# Shaping a minibinder against a Ligilactobacillus sigma factor

The binder covers a mostly helical surface on a sigma factor from Ligilactobacillus, where a patch of phenylalanine and leucine side chains lies alongside polar and charged groups. The binder itself is a helical protein of 90 residues.

Target sequence, possibly a single domain: MENQDGFKELLANDTVIYAVLKKLHITKAHNDYDDLVSEGRLLYLKAYTTNQYTGKRRFNYFFTKIYWGLLDYLRKQQRNHDDHFNC

Starting binder: MALERLASKFKRLFSGDPEKRAAVDSHAKSVRERAEEHGKNLSDEEVAEFLFLLALTGDPRFADYFRRIREKNGDKSVSQLHRTFLADPQ

This is the structural model for those sequences.
Amino acid sequence: MENQDGFKELLANDTVIYAVLKKLHITKAHNDYDDLVSEGRLLYLKAYTTNQYTGKRRFNYFFTKIYWGLLDYLRKQQRNHDDHFNC
Amino acid sequence: MALERLASKFKRLFSGDPEKRAAVDSHAKSVRERAEEHGKNLSDEEVAEFLFLLALTGDPRFADYFRRIREKNGDKSVSQLHRTFLADPQ
């Protein structure tokens, strides 16, 4: 299985993940910073397997997948933290 | 920190199986060497995270051990998968 190609690319250049975090205004002071970076790396690898673009469109595809994936992660975290009124 | 516990677990993982232990150590060395080629000096915690990602993405050499975690956790976040892995007895 050739999953290592995306892994090697991620090791070489992960700047898209930090660009997403910057867009979301997430700094190292954030309580979940390490978890968000870890989630971003997995989202990168998932984007690698589904990507069909090259060049600038490729960067935008990765950025979009990671951006919405991290927003979904944050939304689920907030729902788990919300009070449980329906019981 | 979850990453510190992850690094500790990878140091103990497969301690009773020399071939699998050597494979983990070889992957860790490869991760460090690849990162160094790009000017990065990874901490033990960062190496452990990359090893975890390698295992989660279906590396055949980890398939038997991580298959349970991958199959039951397909939609889960990385932090949830970390907790499952850390709670799993070796």
């Amino acid at each position: 299985m050739e999953n290592q190609d995306g892994f090697k690319e991620l090791l070489a250049n992960d700047t898209v993940i930090y660009a997403v975090l910057k867009k979301l205004h997430i700094t190292k002071a954030h309580n979940d910073y390490d978890d968000l970076v870890s989630e971003g790396r997995l989202l990168y690898l998932k984007a690698y397997t589904t990507n069909q673009y090259t060049g600038k469109r490729r960067f935008n595809y990765f950025f979009t997948k990671i951006y919405w994936g991290l927003l979904d992660y944050l939304r689920k975290q907030q729902r788990n933290h919300d009070d449980h009124f329906n019981c | 920190m979850a990453l510190e516990r992850l690094a500790s677990k990878f140091k103990r993982l497969f301690s009773g199986d020399p071939e699998k232990r050597a494979a983990v150590d070889s992957h860790a060395k490869s991760v460090r060497e690849r990162a160094e080629e790009h000017g990065k000096n990874l901490s033990d915690e960062e190496v452990a995270e990359f090893l975890f990602l390698l295992a989660l993405t279906g590396d055949p050499r980890f398939a038997d051990y991580f298959r349970r975690i991958r199959e039951k956790n397909g939609d889960k976040s990385v932090s949830q998968l970390h907790r499952t892995f850390l709670a799993d007895p070796q």

Every structure and effect described here is computed from a prediction of the interface rather than measured.

At the outset, helices 2 and 3 of the binder cover target F7 and L11, while helix 5 meets target D35, S38 and E39. Each step modifies the running best, which is initially the starting binder.

## Step 1: H38K+V78Y

The H38K+V78Y variant is predicted to form a looser complex than the running best. Binder H38, in helix 2, originally rests on target A12, while binder V78, in helix 5, fits against target S38, E39 and L42. Tyrosine may be too bulky there, but the variant cannot be placed reliably and neither substitution is isolated.

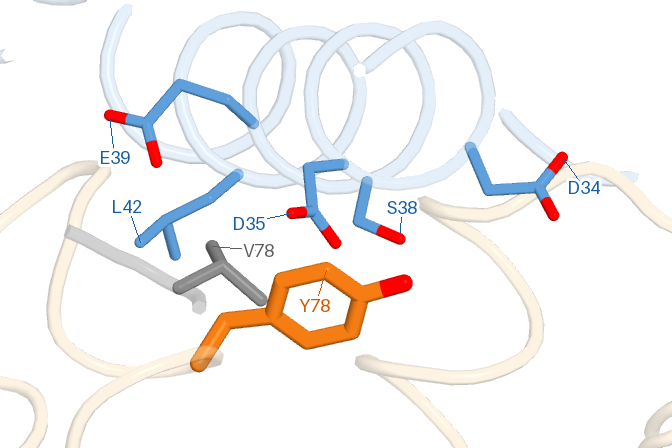
V78Y overlaid on the earlier pose near target D34, D35, S38, E39 and L42, with the old side chain gray, the new one orange and target residues blue. Throughout, dashed lines are the polar contacts of just the one model drawn; the discussion ignores those that don't recur across predictions.

## Step 2: H38M+K40R

According to the structural model, H38M+K40R decreases binding. Binder K40, in a loop, forms a salt bridge with target D14 and a hydrogen bond to the backbone of target L11. Arginine keeps the charge but changes its geometry, and methionine removes the ring beside target A12. With no dependable structure, either could be responsible.

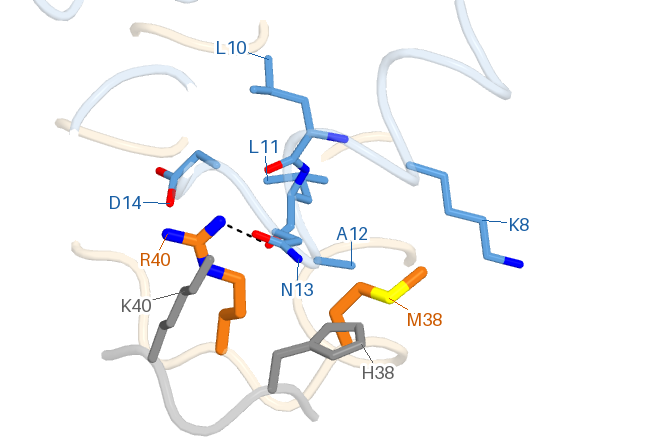
K40R and H38M with target K8, L10, L11, A12, N13 and D14.

## Step 3: T57R+V78H

The T57R+V78H variant seems, by prediction, to bind less strongly than the running best. Binder T57, in helix 3, starts with a backbone hydrogen bond to target N3. Both replacements are larger and may crowd the interface, although their positions are uncertain.

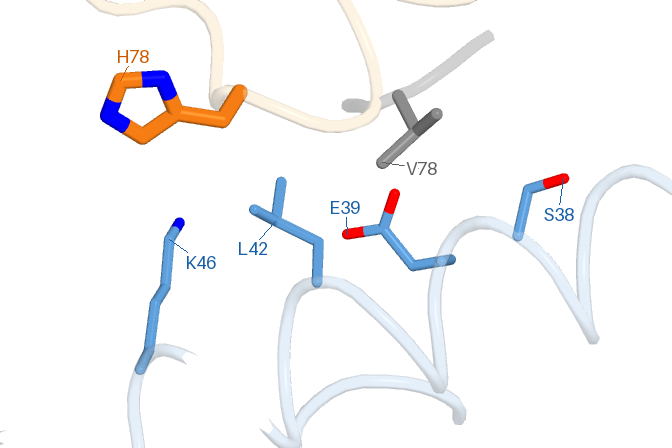
V78H overlaid on the earlier pose near target S38, E39, L42 and K46.

## Step 4: E49Q

For E49Q, predicted affinity goes down. Binder E49, in helix 3, touches target S38 and hydrogen bonds to it. Neutral glutamine may be a poorer partner for that hydroxyl in this design, but no clear binding arrangement emerges. The starting binder remains the running best.

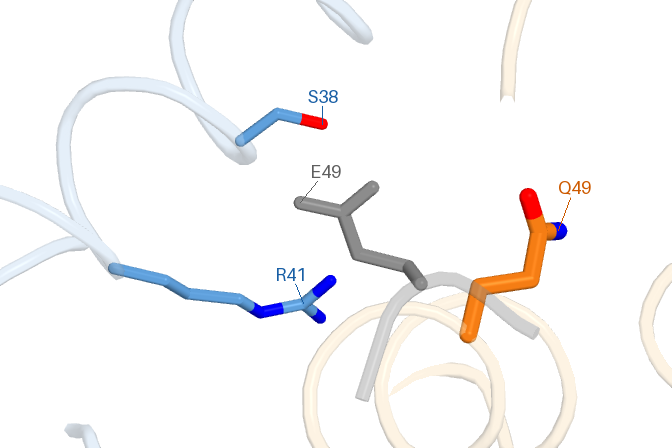
E49Q overlaid on the earlier pose near target S38 and R41.

## Step 5: F50Y

The variant assessed here is F50Y, and its computed binding is stronger than that of the running best. In helix 3, tyrosine lies against target F7, L10, L11 and R41, just as phenylalanine does. Its hydroxyl may suit the polar edge of this patch, though no new contact explains the gain. F50Y is carried forward.

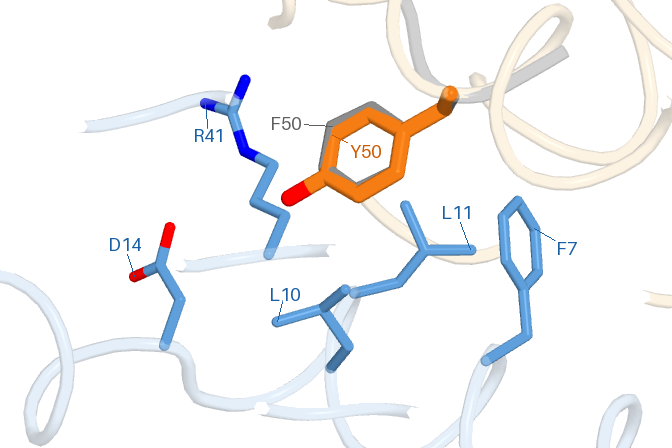
F50Y with target F7, L10, L11, D14 and R41.

## Step 6: R34T+Q80R

The modelled complex with R34T+Q80R is far less tight than with the running best. Binder R34, in helix 2, leans on target L11 despite the like charge of target K8 nearby. Binder Q80, in helix 5, has no persistent partner. Shortening R34 may sacrifice useful packing, but the variant has no trustworthy placement and the two effects cannot be separated.

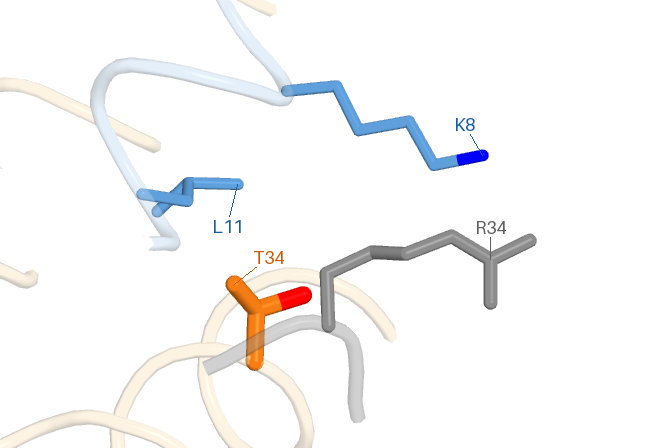
R34T overlaid on the earlier pose near target K8 and L11.

## Step 7: V31E+L53V

In the model, V31E+L53V sharply decreases binding. Binder V31, in helix 2, covers target F7, and binder L53, in helix 3, reaches target R41, L42 and L45. The new contacts are unresolved, but a charge beside an aromatic ring and a shorter hydrophobic side chain could each disrupt this nonpolar core.

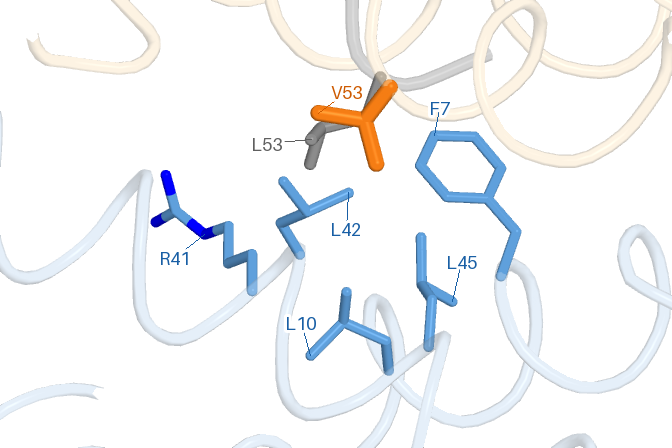
L53V with target F7, L10, R41, L42 and L45.

## Step 8: E49Q+G58S

It appears from the prediction that E49Q+G58S binds more strongly than the running best. Binder position 49 trades its hydrogen bond with target S38 for one with target R41. In helix 3, binder G58 only grazes target N3, and serine there holds no lasting contact. Elsewhere, binder R83 gains a salt bridge with target D35, while binder V78 loses packing against target S38 and E39, and binder S79 loses a hydrogen bond to target Y73.

E49Q alone is unfavorable in step 4, so the difference may lie with G58S or the presence of binder Y50. Both new substitutions are kept.

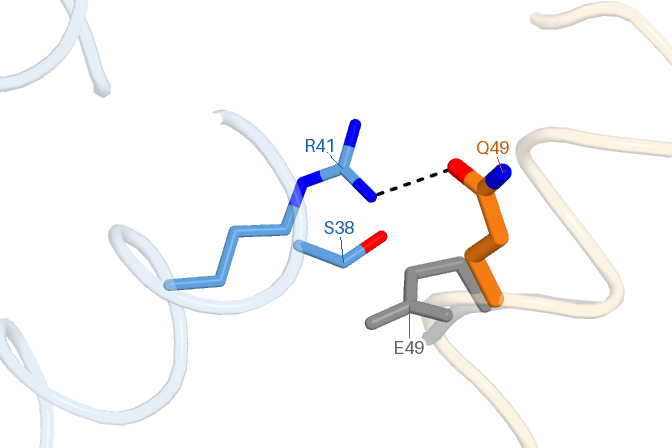
E49Q with target S38 and R41.

## Step 9: D75Y

With D75Y, predicted affinity falls steeply. Binder D75 sits in a loop, only brushing target K76. In this design the loop may be unable to seat a large ring, but without a reliable structure the size of the loss is unexplained.

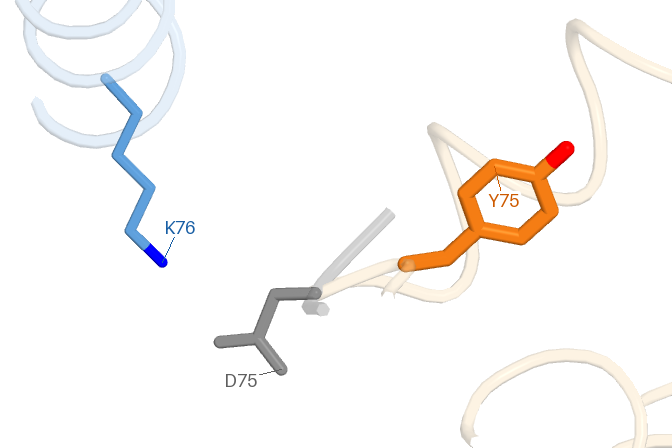
D75Y overlaid on the earlier pose near target K76.

## Step 10: S30G+H38L

Next comes S30G+H38L, whose computed binding is far weaker than that of the running best. Binder position 30, in helix 2, has no stable target contact before or after, though glycine can destabilize a helix. Binder L38 touches target L11 as well as A12, while the salt bridge from binder K40 to target D14 disappears.

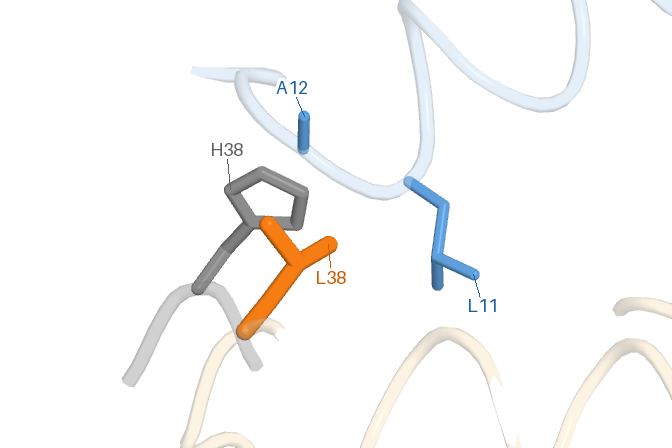
H38L with target L11 and A12.

## Step 11: H38L

The complex with H38L alone is predicted to be much looser than with the running best. Leucine again reaches target L11 and A12, this time without loss of the salt bridge. H38L therefore suffices for a large penalty, which the contacts do not explain. Histidine's flat, polar ring may suit this edge of the patch better.

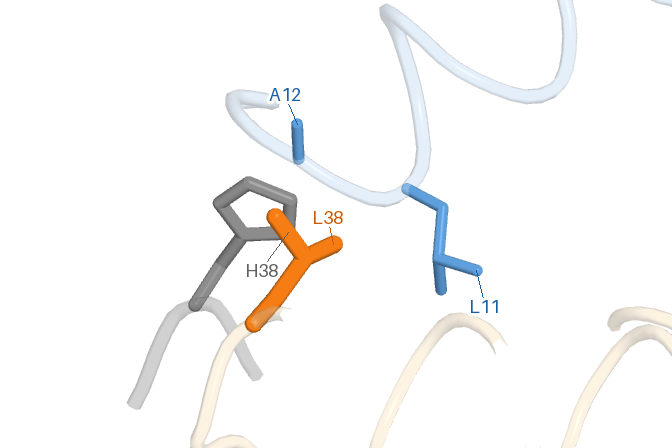
H38L beside target L11 and A12.

## Step 12: L13F+V78P

According to the model, L13F+V78P increases binding. Binder position 13, in helix 1, makes no sustained target contact with either side chain. Binder P78 keeps the packing against target L42 and adds target S38, but gives up the backbone hydrogen bond to target E39. New backbone hydrogen bonds link binder D75 to target Q77 and binder S79 to target S38.

Proline restricts the backbone and often suits the start of a helix, so it may organize helix 5 and the preceding loop. L13F could also contribute, and both are carried forward.

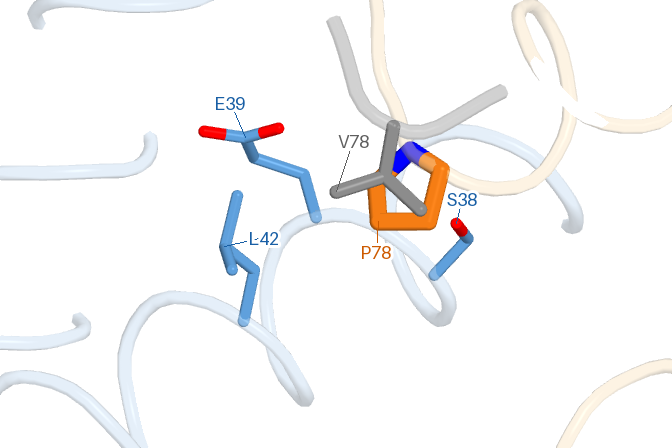
V78P with target S38, E39 and L42.

## Step 13: S77Y+S79Y

The S77Y+S79Y variant is expected to bind far less strongly than the running best. Binder S77, in the loop, nestles against target D35, E39 and Y73, while binder S79 hydrogen bonds to target D35 and S38. The variant's placement is uncertain, but such close quarters probably cannot accommodate both rings.

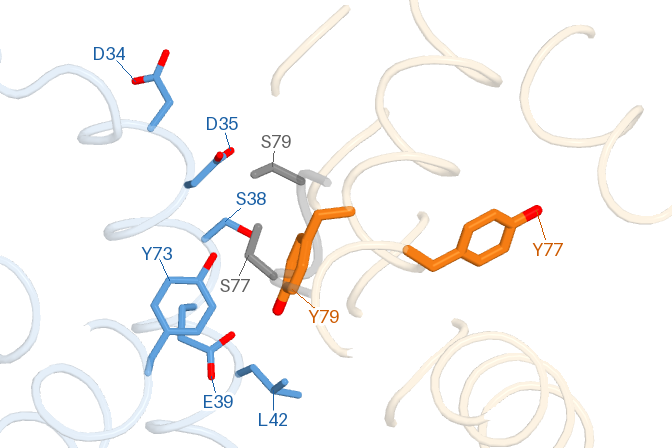
S79Y and S77Y overlaid on the earlier pose near target D34, D35, S38, E39, L42 and Y73.

## Step 14: D75Y

For D75Y on the present running best, predicted affinity goes up. Tyrosine forfeits the salt bridge that aspartate now makes with target K76, but keeps the backbone hydrogen bond to target Q77. It packs against target E39 and Y73 and hydrogen bonds to that glutamate. Binder Q80 also gains a hydrogen bond to target Q77.

The same substitution is strongly unfavorable in step 9, and only L13F+V78P separates the two backgrounds. That pair plausibly positions the loop so that the ring finds a seat. D75Y is kept.

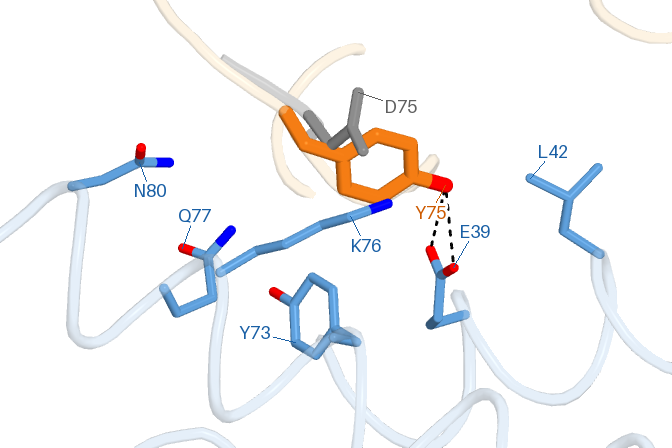
D75Y with target E39, L42, Y73, K76, Q77 and N80.

## Step 15: R34T

Here R34T is assessed alone, and its modelled binding is far weaker than that of the running best. Threonine, like arginine, touches target K8 and L11. Farther away, binder Y75 loses its hold on target E39, which instead meets binder R70 and P78, and binder Q80 loses its bond to target Q77. The long arginine may help set the angle of the whole binder, which would also fit step 6.

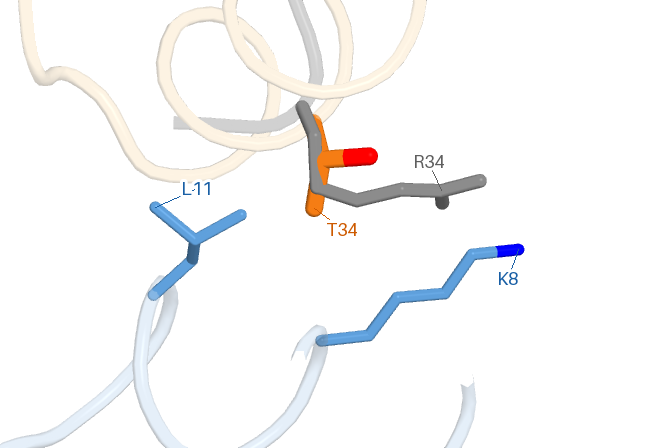
R34T with target K8 and L11.

## Step 16: S26A

The complex with S26A is predicted to be about as tight as with the running best. Neither serine nor alanine at this helix 2 position engages the target consistently, which probably explains the indifference. The substitution is not adopted.

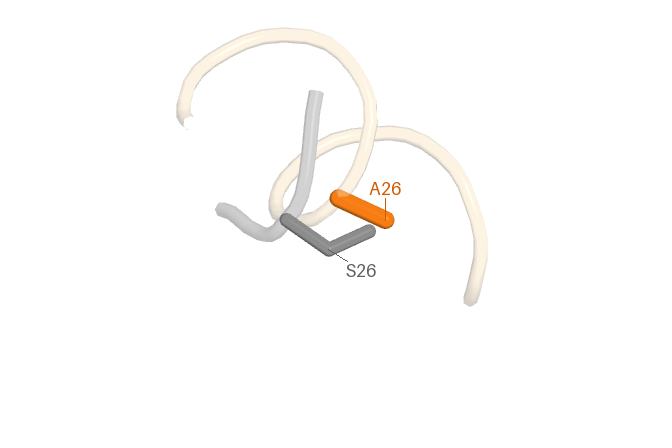
S26A, with no target residue close enough to draw.

## Step 17: H38L

In the structural model, H38L greatly decreases binding. Binder H38 still rests on target A12 in the running best, whereas the leucine variant has no well-defined placement. The substitutions adopted since step 11 evidently do not relieve the penalty, and histidine stays.

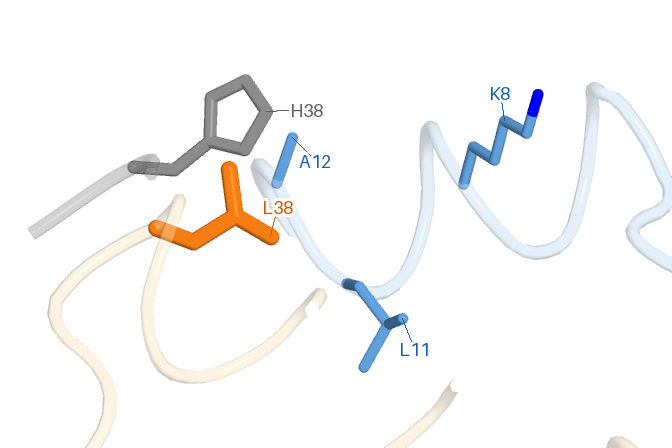
H38L overlaid on the earlier pose near target K8, L11 and A12.

## The final design and what the target wants

The best design is the one from step 14, carrying L13F+E49Q+F50Y+G58S+D75Y+V78P. Its predicted binding is far stronger than that of the starting binder, and its interface is modelled with confidence.

Final binder: MALERLASKFKRFFSGDPEKRAAVDSHAKSVRERAEEHGKNLSDEEVAQYLFLLALTSDPRFADYFRRIREKNGYKSPSQLHRTFLADPQ

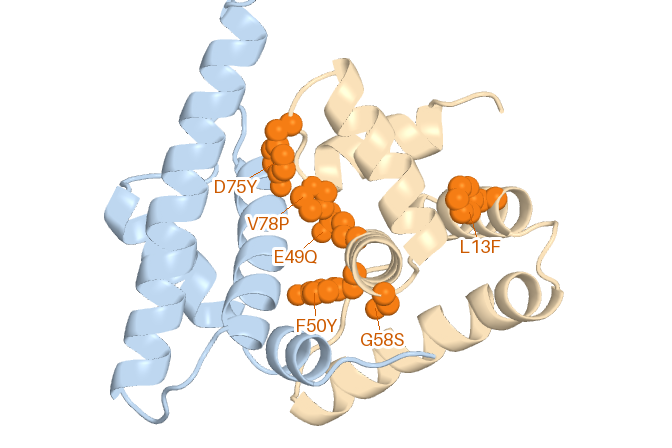
The whole final complex, with the target pale blue, the binder pale orange and side chains that differ from the start as orange spheres.

The predictions favor a hydrophobic center, with binder V31, Y50, L53 and L54 together covering target F7, L10, L11, L42 and L45. Binder Q49 adds a hydrogen bond to target R41, though it is favored only in company with other substitutions. Along target K8 to D14, the preferred binder residues are the long R34, the polar ring of H38 and the salt-bridging K40.

On the polar side, the predictions favor compact binder residues, S77, P78 and S79, flanked by Y75 against target E39 and Y73, Q80 bonding to target Y73 and Q77, and R83 paired with target D35. Binder Y75 helps only once L13F+V78P is present, so a rejected substitution can merit another test after its surroundings change.

The clearest things to avoid are threonine at binder position 34 and leucine at 38. On the weaker evidence of paired substitutions, the predictions also disfavor adding charge to the hydrophobic center while trimming it, and placing aromatic side chains at binder positions 77 to 79.